# Reading the interface of a minibinder for a DUF4388 protein

The binder covers a long stretch of the target's surface, running from a helical face with both acidic and nonpolar side chains, along an extended loop, to a hydrophobic patch. The target is a DUF4388 domain-containing protein from unclassified Theionarchaea, possibly just one domain of it.

Target sequence: MDFPTGALQRETEVRSLDTLLDELLRERFTGVIKYSNHQMGNLLLIDGEIKAATYGELGGDEALERIWNSLEGVLSVYSLERERAEFVLKWYTDIHGFSSVSSEILDHDISVPVPDVEDLIKMLEREGMSHLVKKPKVKPIEKKAHKTPGEILRDIHLFLASLFGDFMAENIIKSHLMKLRLTKEDVTMGDLTLLAEEICKNVFNRVMDDRRAKEESGKLKELLKQG

Starting binder, 92 residues in four helices: SYKERLALYKLKFIVNRIFNDETLQYAKAVKKSLKENGYSYSSIGLVFLVLAKQRLKEVEEEDEEKKEEIEELIGEIIEVIGVLQEVEEENN

Here is the predicted structure of the unmutated complex.
Amino acid sequence: MDFPTGALQRETEVRSLDTLLDELLRERFTGVIKYSNHQMGNLLLIDGEIKAATYGELGGDEALERIWNSLEGVLSVYSLERERAEFVLKWYTDIHGFSSVSSEILDHDISVPVPDVEDLIKMLEREGMSHLVKKPKVKPIEKKAHKTPGEILRDIHLFLASLFGDFMAENIIKSHLMKLRLTKEDVTMGDLTLLAEEICKNVFNRVMDDRRAKEESGKLKELLKQG
Amino acid sequence: SYKERLALYKLKFIVNRIFNDETLQYAKAVKKSLKENGYSYSSIGLVFLVLAKQRLKEVEEEDEEKKEEIEELIGEIIEVIGVLQEVEEENN
């Protein structure tokens, strides 16, 4: 897949990719970096973040890795309007079936038991690495006051975004707030209980099988217990 | 800083090449456990280093090319941990 381009901003050698990406993050750049060698590569950036990559017929993380580790070639930087960049990303995922690029390590759903942190620290001790571990700062959060309704609503948004992405999460919340004749500023914990029930009924039960809908509904309801 | 993000990209690429699917699932759970308990990315990297050394022991002795690849990638994990520790020192 080849990415559309706007105005050429600059050119540099591929060995400077790290420096270039650091500068483009600070600028909150949106556009395309084209890698030119005997095969063509593309990097799509939105607000300085790499979102998509192609290299020959490769896409996603594999394509980014190939460009990143290249010793020869030219990088050409082209600006692109935000709306066009977002359309390119959608086409890249929906039509070409490539995975989005992210710096988050292993951002898929966890299907195995989460280990106790103490067991992991013991593992590092057995390997002679305990002196390399910085102990975490004290987190007295569990002893603090209850979350406000606004804080719970933000947590609901983050949870829905983890399932459906930011765009759908915002639309789900807006539509259900409108249905209940509520605003984000005026919600009470009772209102949030109704909101969560409507989301479970109208979203989870319709887009998931019964087993998964029950699981995700339980997770959503756990957020309300923080209030 | 983007320095931390570049280190995280590299760590992601390395473990995707070392770990099988089962180990990747466990590595995700390790990340969750450590982050929820306030541990840094360098601590996550240290556990991934242990898992990579375990993976090296699992590779058949006759597959010398894979063993050499994993050994080089382990060296790269150590470098990435160093970068993450530097960033964490600067933020404190």

The structures and effects on binding are a prediction model's presumably reasonable guesses, and none is measured. Each mutant is made from the incumbent, the best design so far, and compared with it.

## The hydrophobic patch and its surroundings

The first mutant changes leucine 46 to glutamate in binder helix 3, where the leucine rests on the target's Leu124 and Leu132. The resulting complex is predicted to be looser than the starting one. Glu46 keeps Leu132 but loses Leu124. A carboxylate probably pays to shed water here and finds no compensating charge among the leucines.

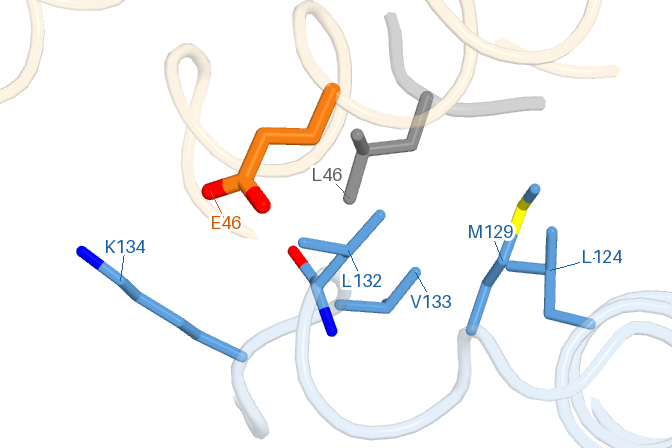
Leucine 46 to glutamate near target Leu124, Met129 and Leu132, with the old side chain gray, the new one orange and target residues blue. Only one of the repeated predictions is pictured each time, with dashes for its possible hydrogen bonds; the text goes by what most predictions agree on, which may be fewer bonds.

In helix 2, where a methyl group touches the target's Val114, the replacement is alanine 29 to glutamine. Predicted binding goes down. Gln29 adds contacts with target Val112 and Pro115 and a hydrogen bond to the Asp109 backbone, but the binder's Gln25 and Lys32 lose contacts with that loop. The longer side chain seems to gain at its neighbours' expense.

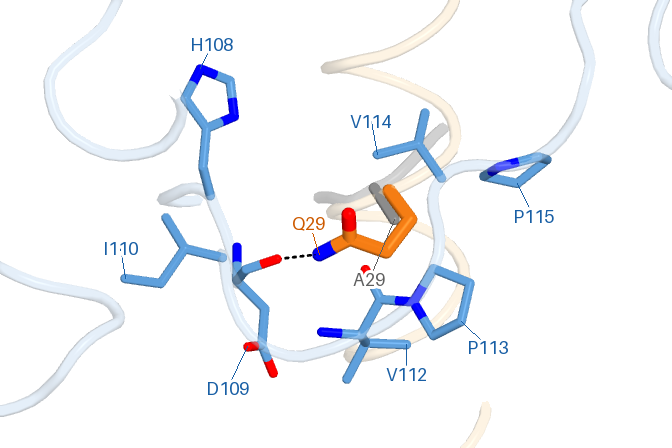
Alanine 29 to glutamine beside target Asp109, Val112, Val114 and Pro115.

Next comes isoleucine 77 to leucine in helix 4, at a position with no lasting target contact. Once it is made, the modelled interaction is strengthened, and this mutant becomes the incumbent. Leu77 also stays clear of the target, although binder Tyr9 now reaches target Ile50 and binder Phe13 trades target Asp61 for Trp68. The contacts offer no direct explanation; leucine's greater liking for helices may help the binder's own fold.

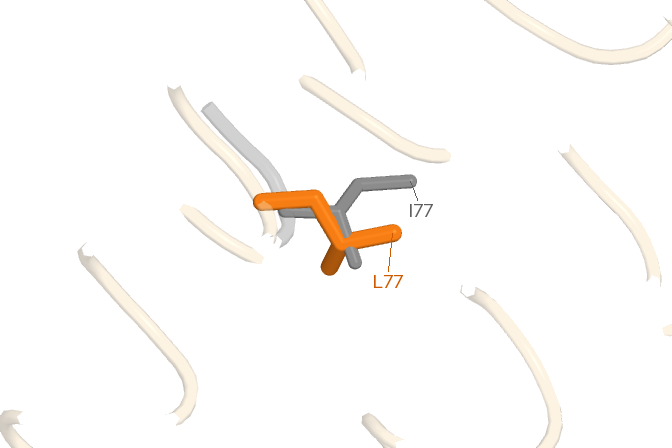
Isoleucine 77 to leucine, with no target residue near enough to draw.

One mutant combines leucine 8 to valine in helix 1 with valine 30 to methionine in helix 2. The old residues touch the target's Ser103 and Leu120, respectively. The prediction flags a large possible loss of affinity. The model cannot place this binder reliably, so there are no new contacts to read. Methionine may crowd the interface, but this pair alone cannot apportion blame.

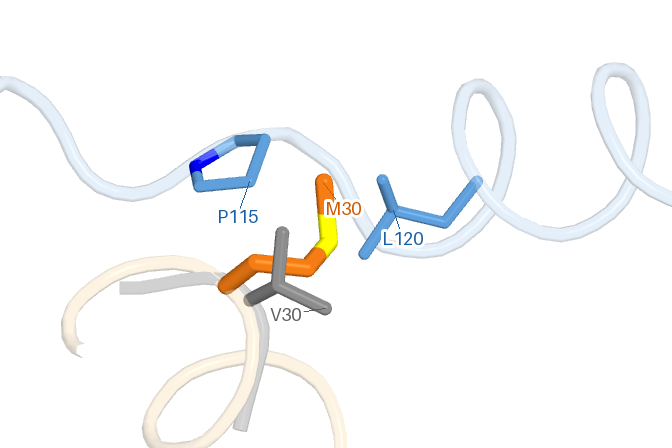
Valine 30 to methionine near target Pro115 and Leu120, with the mutant overlaid on the earlier design's pose.

## Helix 2 along the extended loop

Binder Lys32 lies against the target's Asp107, Ile110 and Val114. With lysine 32 to arginine, the predicted complex is about as tight as the incumbent's, and lysine stays. Arg32 makes a salt bridge and a backbone hydrogen bond with Asp107 but leaves Val114. The polar gains perhaps just offset the lost packing.

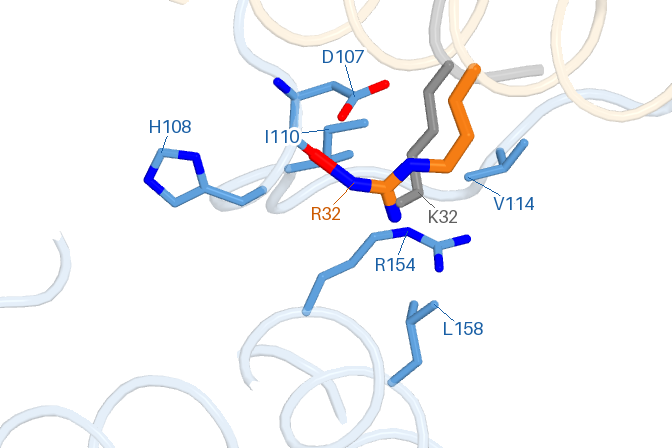
Lysine 32 to arginine near target Asp107, Ile110 and Val114.

Lysine 31 to glutamate alters a residue that forms salt bridges with target Glu104 and Asp107 and a hydrogen bond to the Ile105 backbone. Computed binding falls. Glu31 merely leans on Ile105, with those polar links gone. Placing a negative charge beside two acidic residues is the likely cost.

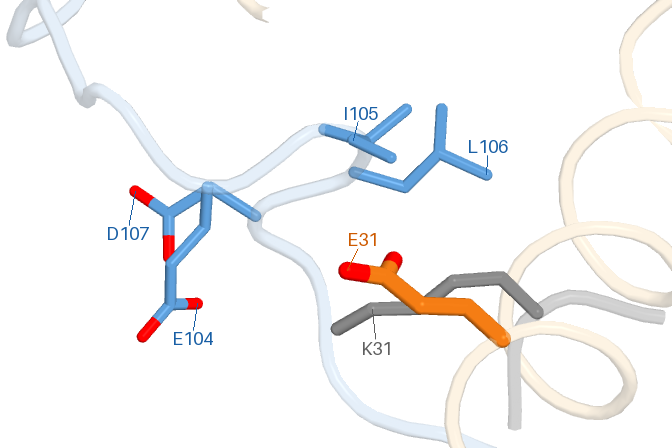
Lysine 31 to glutamate near target Glu104, Ile105 and Asp107.

Lysine 32 to serine comes together with leucine 46 to alanine. The lysine touches target Asp107, Ile110 and Val114, and the leucine target Leu124, Met129 and Leu132. Once both are made, the predicted interaction is undermined. Ser32 touches only His108, and Ala46 only Leu132. Both short side chains give up nonpolar packing, so either or both could be responsible.

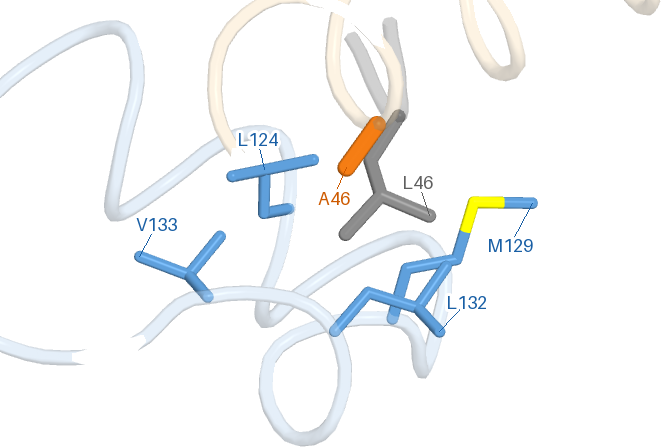
Leucine 46 to alanine near target Leu124, Met129 and Leu132.

## Helix 1 and the middle of the interface

Phenylalanine 13 to isoleucine is paired with asparagine 16 to leucine. The phenylalanine sits against target Leu64, Glu65 and Trp68, while the asparagine has no persistent partner on the target. The model flags a possible affinity gain, and both replacements join the incumbent. Ile13 keeps the same partners, Leu16 reaches target Asp61, and binder Arg17 gains a hydrogen bond to target Asn69. Helix 1 may be seating better, though this mutant cannot say which replacement helps.

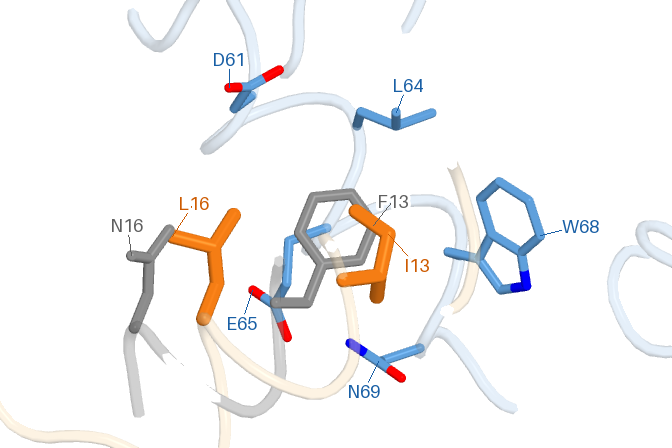
Phenylalanine 13 to isoleucine and asparagine 16 to leucine, near target Asp61, Leu64, Glu65 and Trp68.

Valine 30 to alanine revisits the helix 2 position facing target Leu120. The complex is predicted to be tighter than the incumbent's, so alanine is carried forward. Ala30 still touches Leu120, and binder Tyr26 now settles onto target Leu120 and Met123. A small side chain may let the surfaces approach, which would also fit the poor showing of the mutant containing Met30.

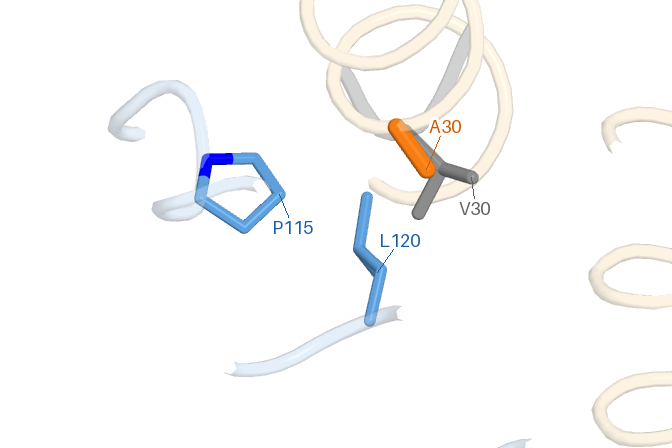
Valine 30 to alanine beside target Pro115 and Leu120.

Binder Lys12 forms a salt bridge with target Asp61, donates a hydrogen bond to the Ser102 backbone, and touches Glu104 and Ile105. With lysine 12 to arginine, predicted binding drops sharply. Arg12 keeps the salt bridge and reaches Val101, but the backbone bond disappears, and binder Arg5, Leu8 and Tyr9 each lose a contact. The broad guanidinium group probably fits poorly where lysine's compact tip serves both partners.

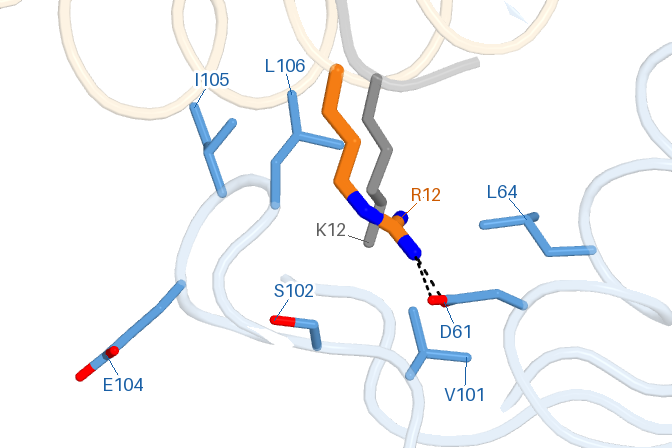
Lysine 12 to arginine near target Asp61, Val101, Ser102 and Ile105.

In helix 3, tyrosine 41 to phenylalanine removes a hydroxyl that hydrogen-bonds to target Glu104, which the residue also lies against. The modelled interaction is essentially preserved, and the incumbent stands. Phe41 still rests on Glu104. The hydrogen bond seems to add little, perhaps because water can serve the glutamate equally well.

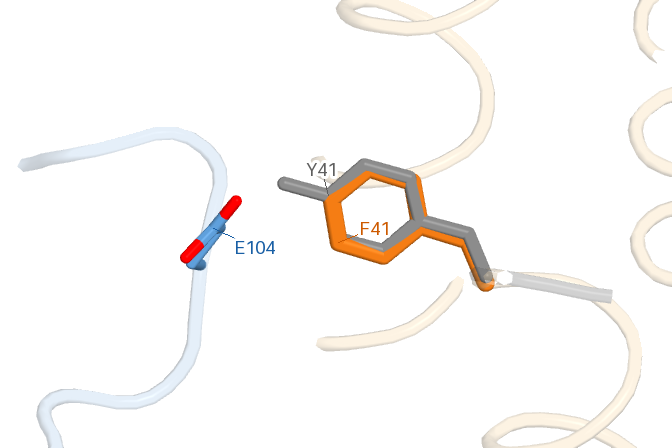
Tyrosine 41 to phenylalanine beside target Glu104.

Isoleucine 13 to valine trims the side chain facing target Leu64, Glu65 and Trp68. The prediction flags this as possibly making no difference to affinity, and isoleucine is retained. Val13 keeps those partners, and its backbone hydrogen-bonds to target Asn69 as binder Arg17 lets go of it. Either branched side chain apparently fits.

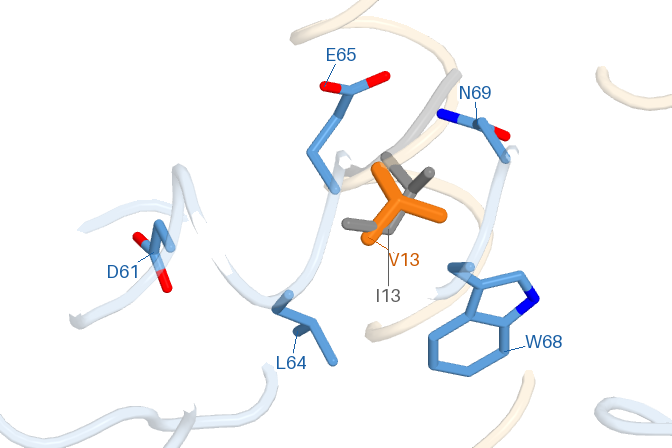
Isoleucine 13 to valine near target Leu64, Glu65, Trp68 and Asn69.

Isoleucine 13 to phenylalanine restores the original residue against target Leu64, Glu65 and Trp68, this time with binder Leu16 and Ala30 present. The complex is predicted to be much looser than the incumbent's. Phe13 has the same partners, but binder Arg5 trades its hydrogen bond with the target Gly48 backbone for a salt bridge with Glu49, and binder Tyr9 leaves target Leu25. The ring may prop helix 1 out of position. This suggests that Ile13 contributed to the earlier paired gain, while the share of Leu16 remains unknown.

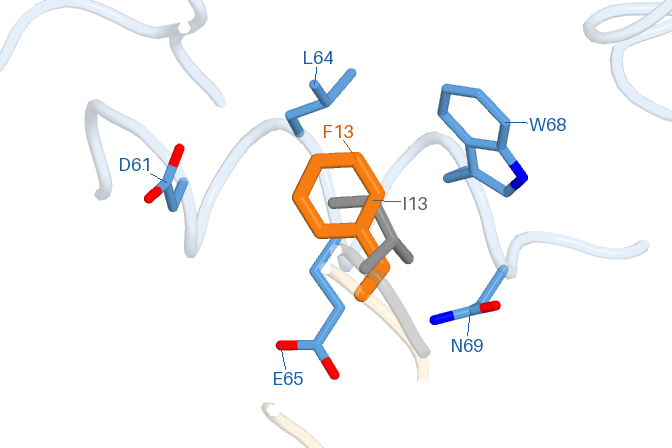
Isoleucine 13 to phenylalanine near target Leu64, Glu65 and Trp68.

Leucine 8 to valine is now made alone, at the position touching target Ser103. Computed binding goes down. Val8 keeps Ser103 and adds Ile105, so its own contacts do not account for the loss; valine's weaker helix preference might. It may also have contributed to the larger loss alongside Met30, though the incumbent has since changed.

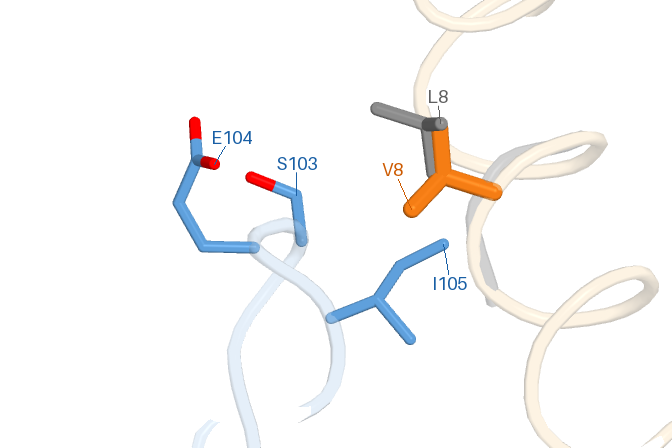
Leucine 8 to valine near target Ser103 and Ile105.

## The extended loop and the far edge of the patch

Binder Tyr39, in the loop between helices 2 and 3, spreads over target Val117, Ile121, Val133 and Pro136. Once tyrosine 39 to glutamate is made, the predicted interaction is severely undermined. Glu39 only grazes Val117. A flexible, charged side chain presumably cannot cover this nonpolar surface as a flat ring does.

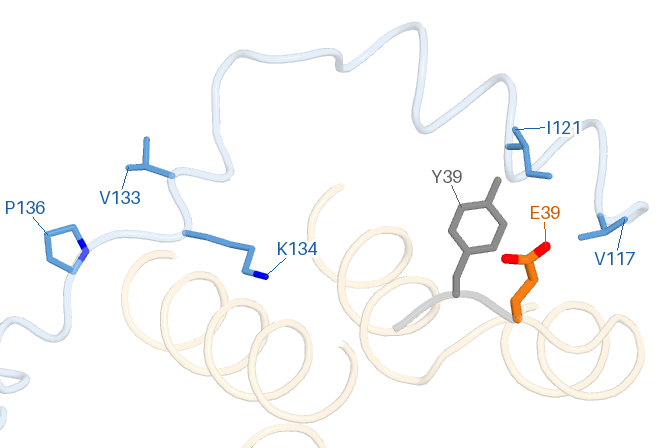
Tyrosine 39 to glutamate near target Val117, Ile121, Val133 and Pro136.

Lysine 28 to glutamate changes a helix 2 residue lying on target Ile105 and Ile110. The model flags a possible affinity loss. Glu28 keeps Ile110 and trades Ile105 for Leu106 and His108, while binder Tyr26 loses target Leu120 and Met123. Although the lysine has no salt bridge to lose, this loop carries Asp107 and Asp109 and probably disfavors more negative charge.

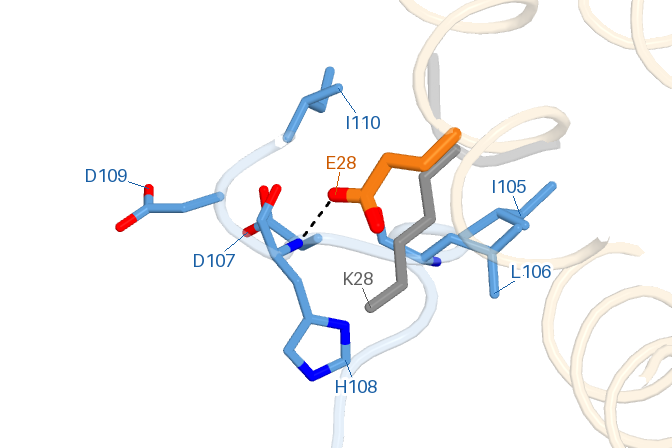
Lysine 28 to glutamate near target Ile105, Leu106, Asp107, His108 and Ile110.

In helix 4, glutamate 89 to aspartate shortens a residue that lies against target Lys134 and forms a salt bridge with it. The predicted complex is little different from the incumbent's, and glutamate stays. Asp89 keeps the salt bridge, probably because the flexible lysine can meet either length.

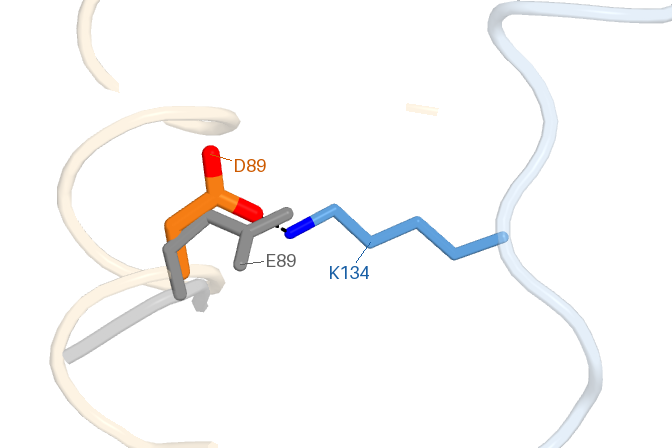
Glutamate 89 to aspartate beside target Lys134.

Binder Ser33 hydrogen-bonds to the target backbone at Pro115 and Val117. With serine 33 to phenylalanine, predicted binding falls steeply. Phe33 touches the target from Val114 through Val117, but the hydrogen bonds vanish and binder Ala29 and Lys32 lose Val114. The ring likely pushes the loop away while leaving its backbone groups without a partner.

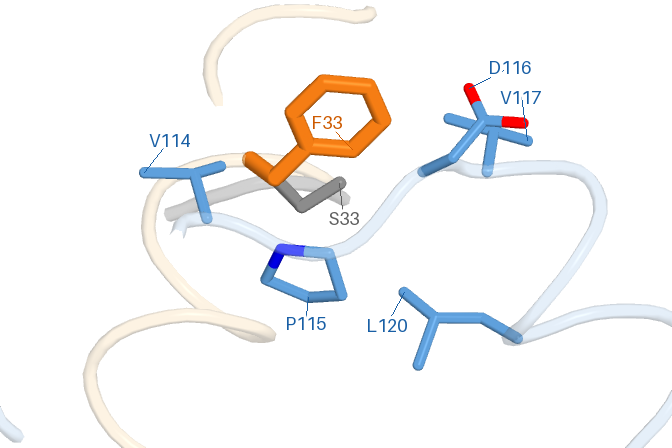
Serine 33 to phenylalanine near target Val114, Pro115, Asp116 and Val117.

## The whole interface

The best design carries isoleucine 77 to leucine, phenylalanine 13 to isoleucine, asparagine 16 to leucine and valine 30 to alanine. It is predicted to bind far better than the starting design, with a confidently modelled interface.

Final binder: SYKERLALYKLKIIVLRIFNDETLQYAKAAKKSLKENGYSYSSIGLVFLVLAKQRLKEVEEEDEEKKEEIEELIGELIEVIGVLQEVEEENN

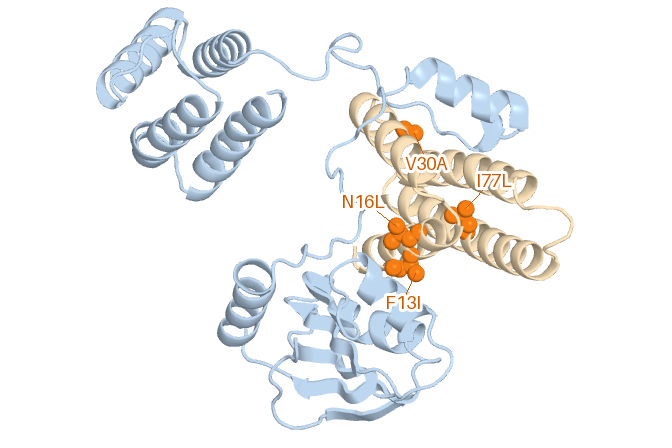
The final complex, with the target pale blue, the binder pale orange and side chains differing from the start as orange spheres.

On the target's helical face, the predictions favor lysine at binder position 12, linking target Asp61 to the Ser102 backbone, and isoleucine or valine at 13, against target Leu64 and Trp68. They prefer leucine to valine at 8. Leu16 and Leu77 are worth keeping, though the first is never tested alone and the second appears to act indirectly.

Along the extended loop, they favor alanine at binder positions 29 and 30, serine at 33 to bond with the target backbone, and long, positively charged side chains at 28, 31 and 32. The hydrophobic patch is best served by the ring of binder Tyr39 and the nonpolar bulk of Leu46. Binder position 41 accepts tyrosine or phenylalanine, and 89 either acidic residue.

The predictions argue against glutamate facing the acidic loop or the hydrophobic patch, and against extra bulk at binder positions 12, 13, 29, 33 and probably 30. At those close-fitting sites, a larger side chain tends to cost its neighbours their hold on the target, even when it adds contacts of its own.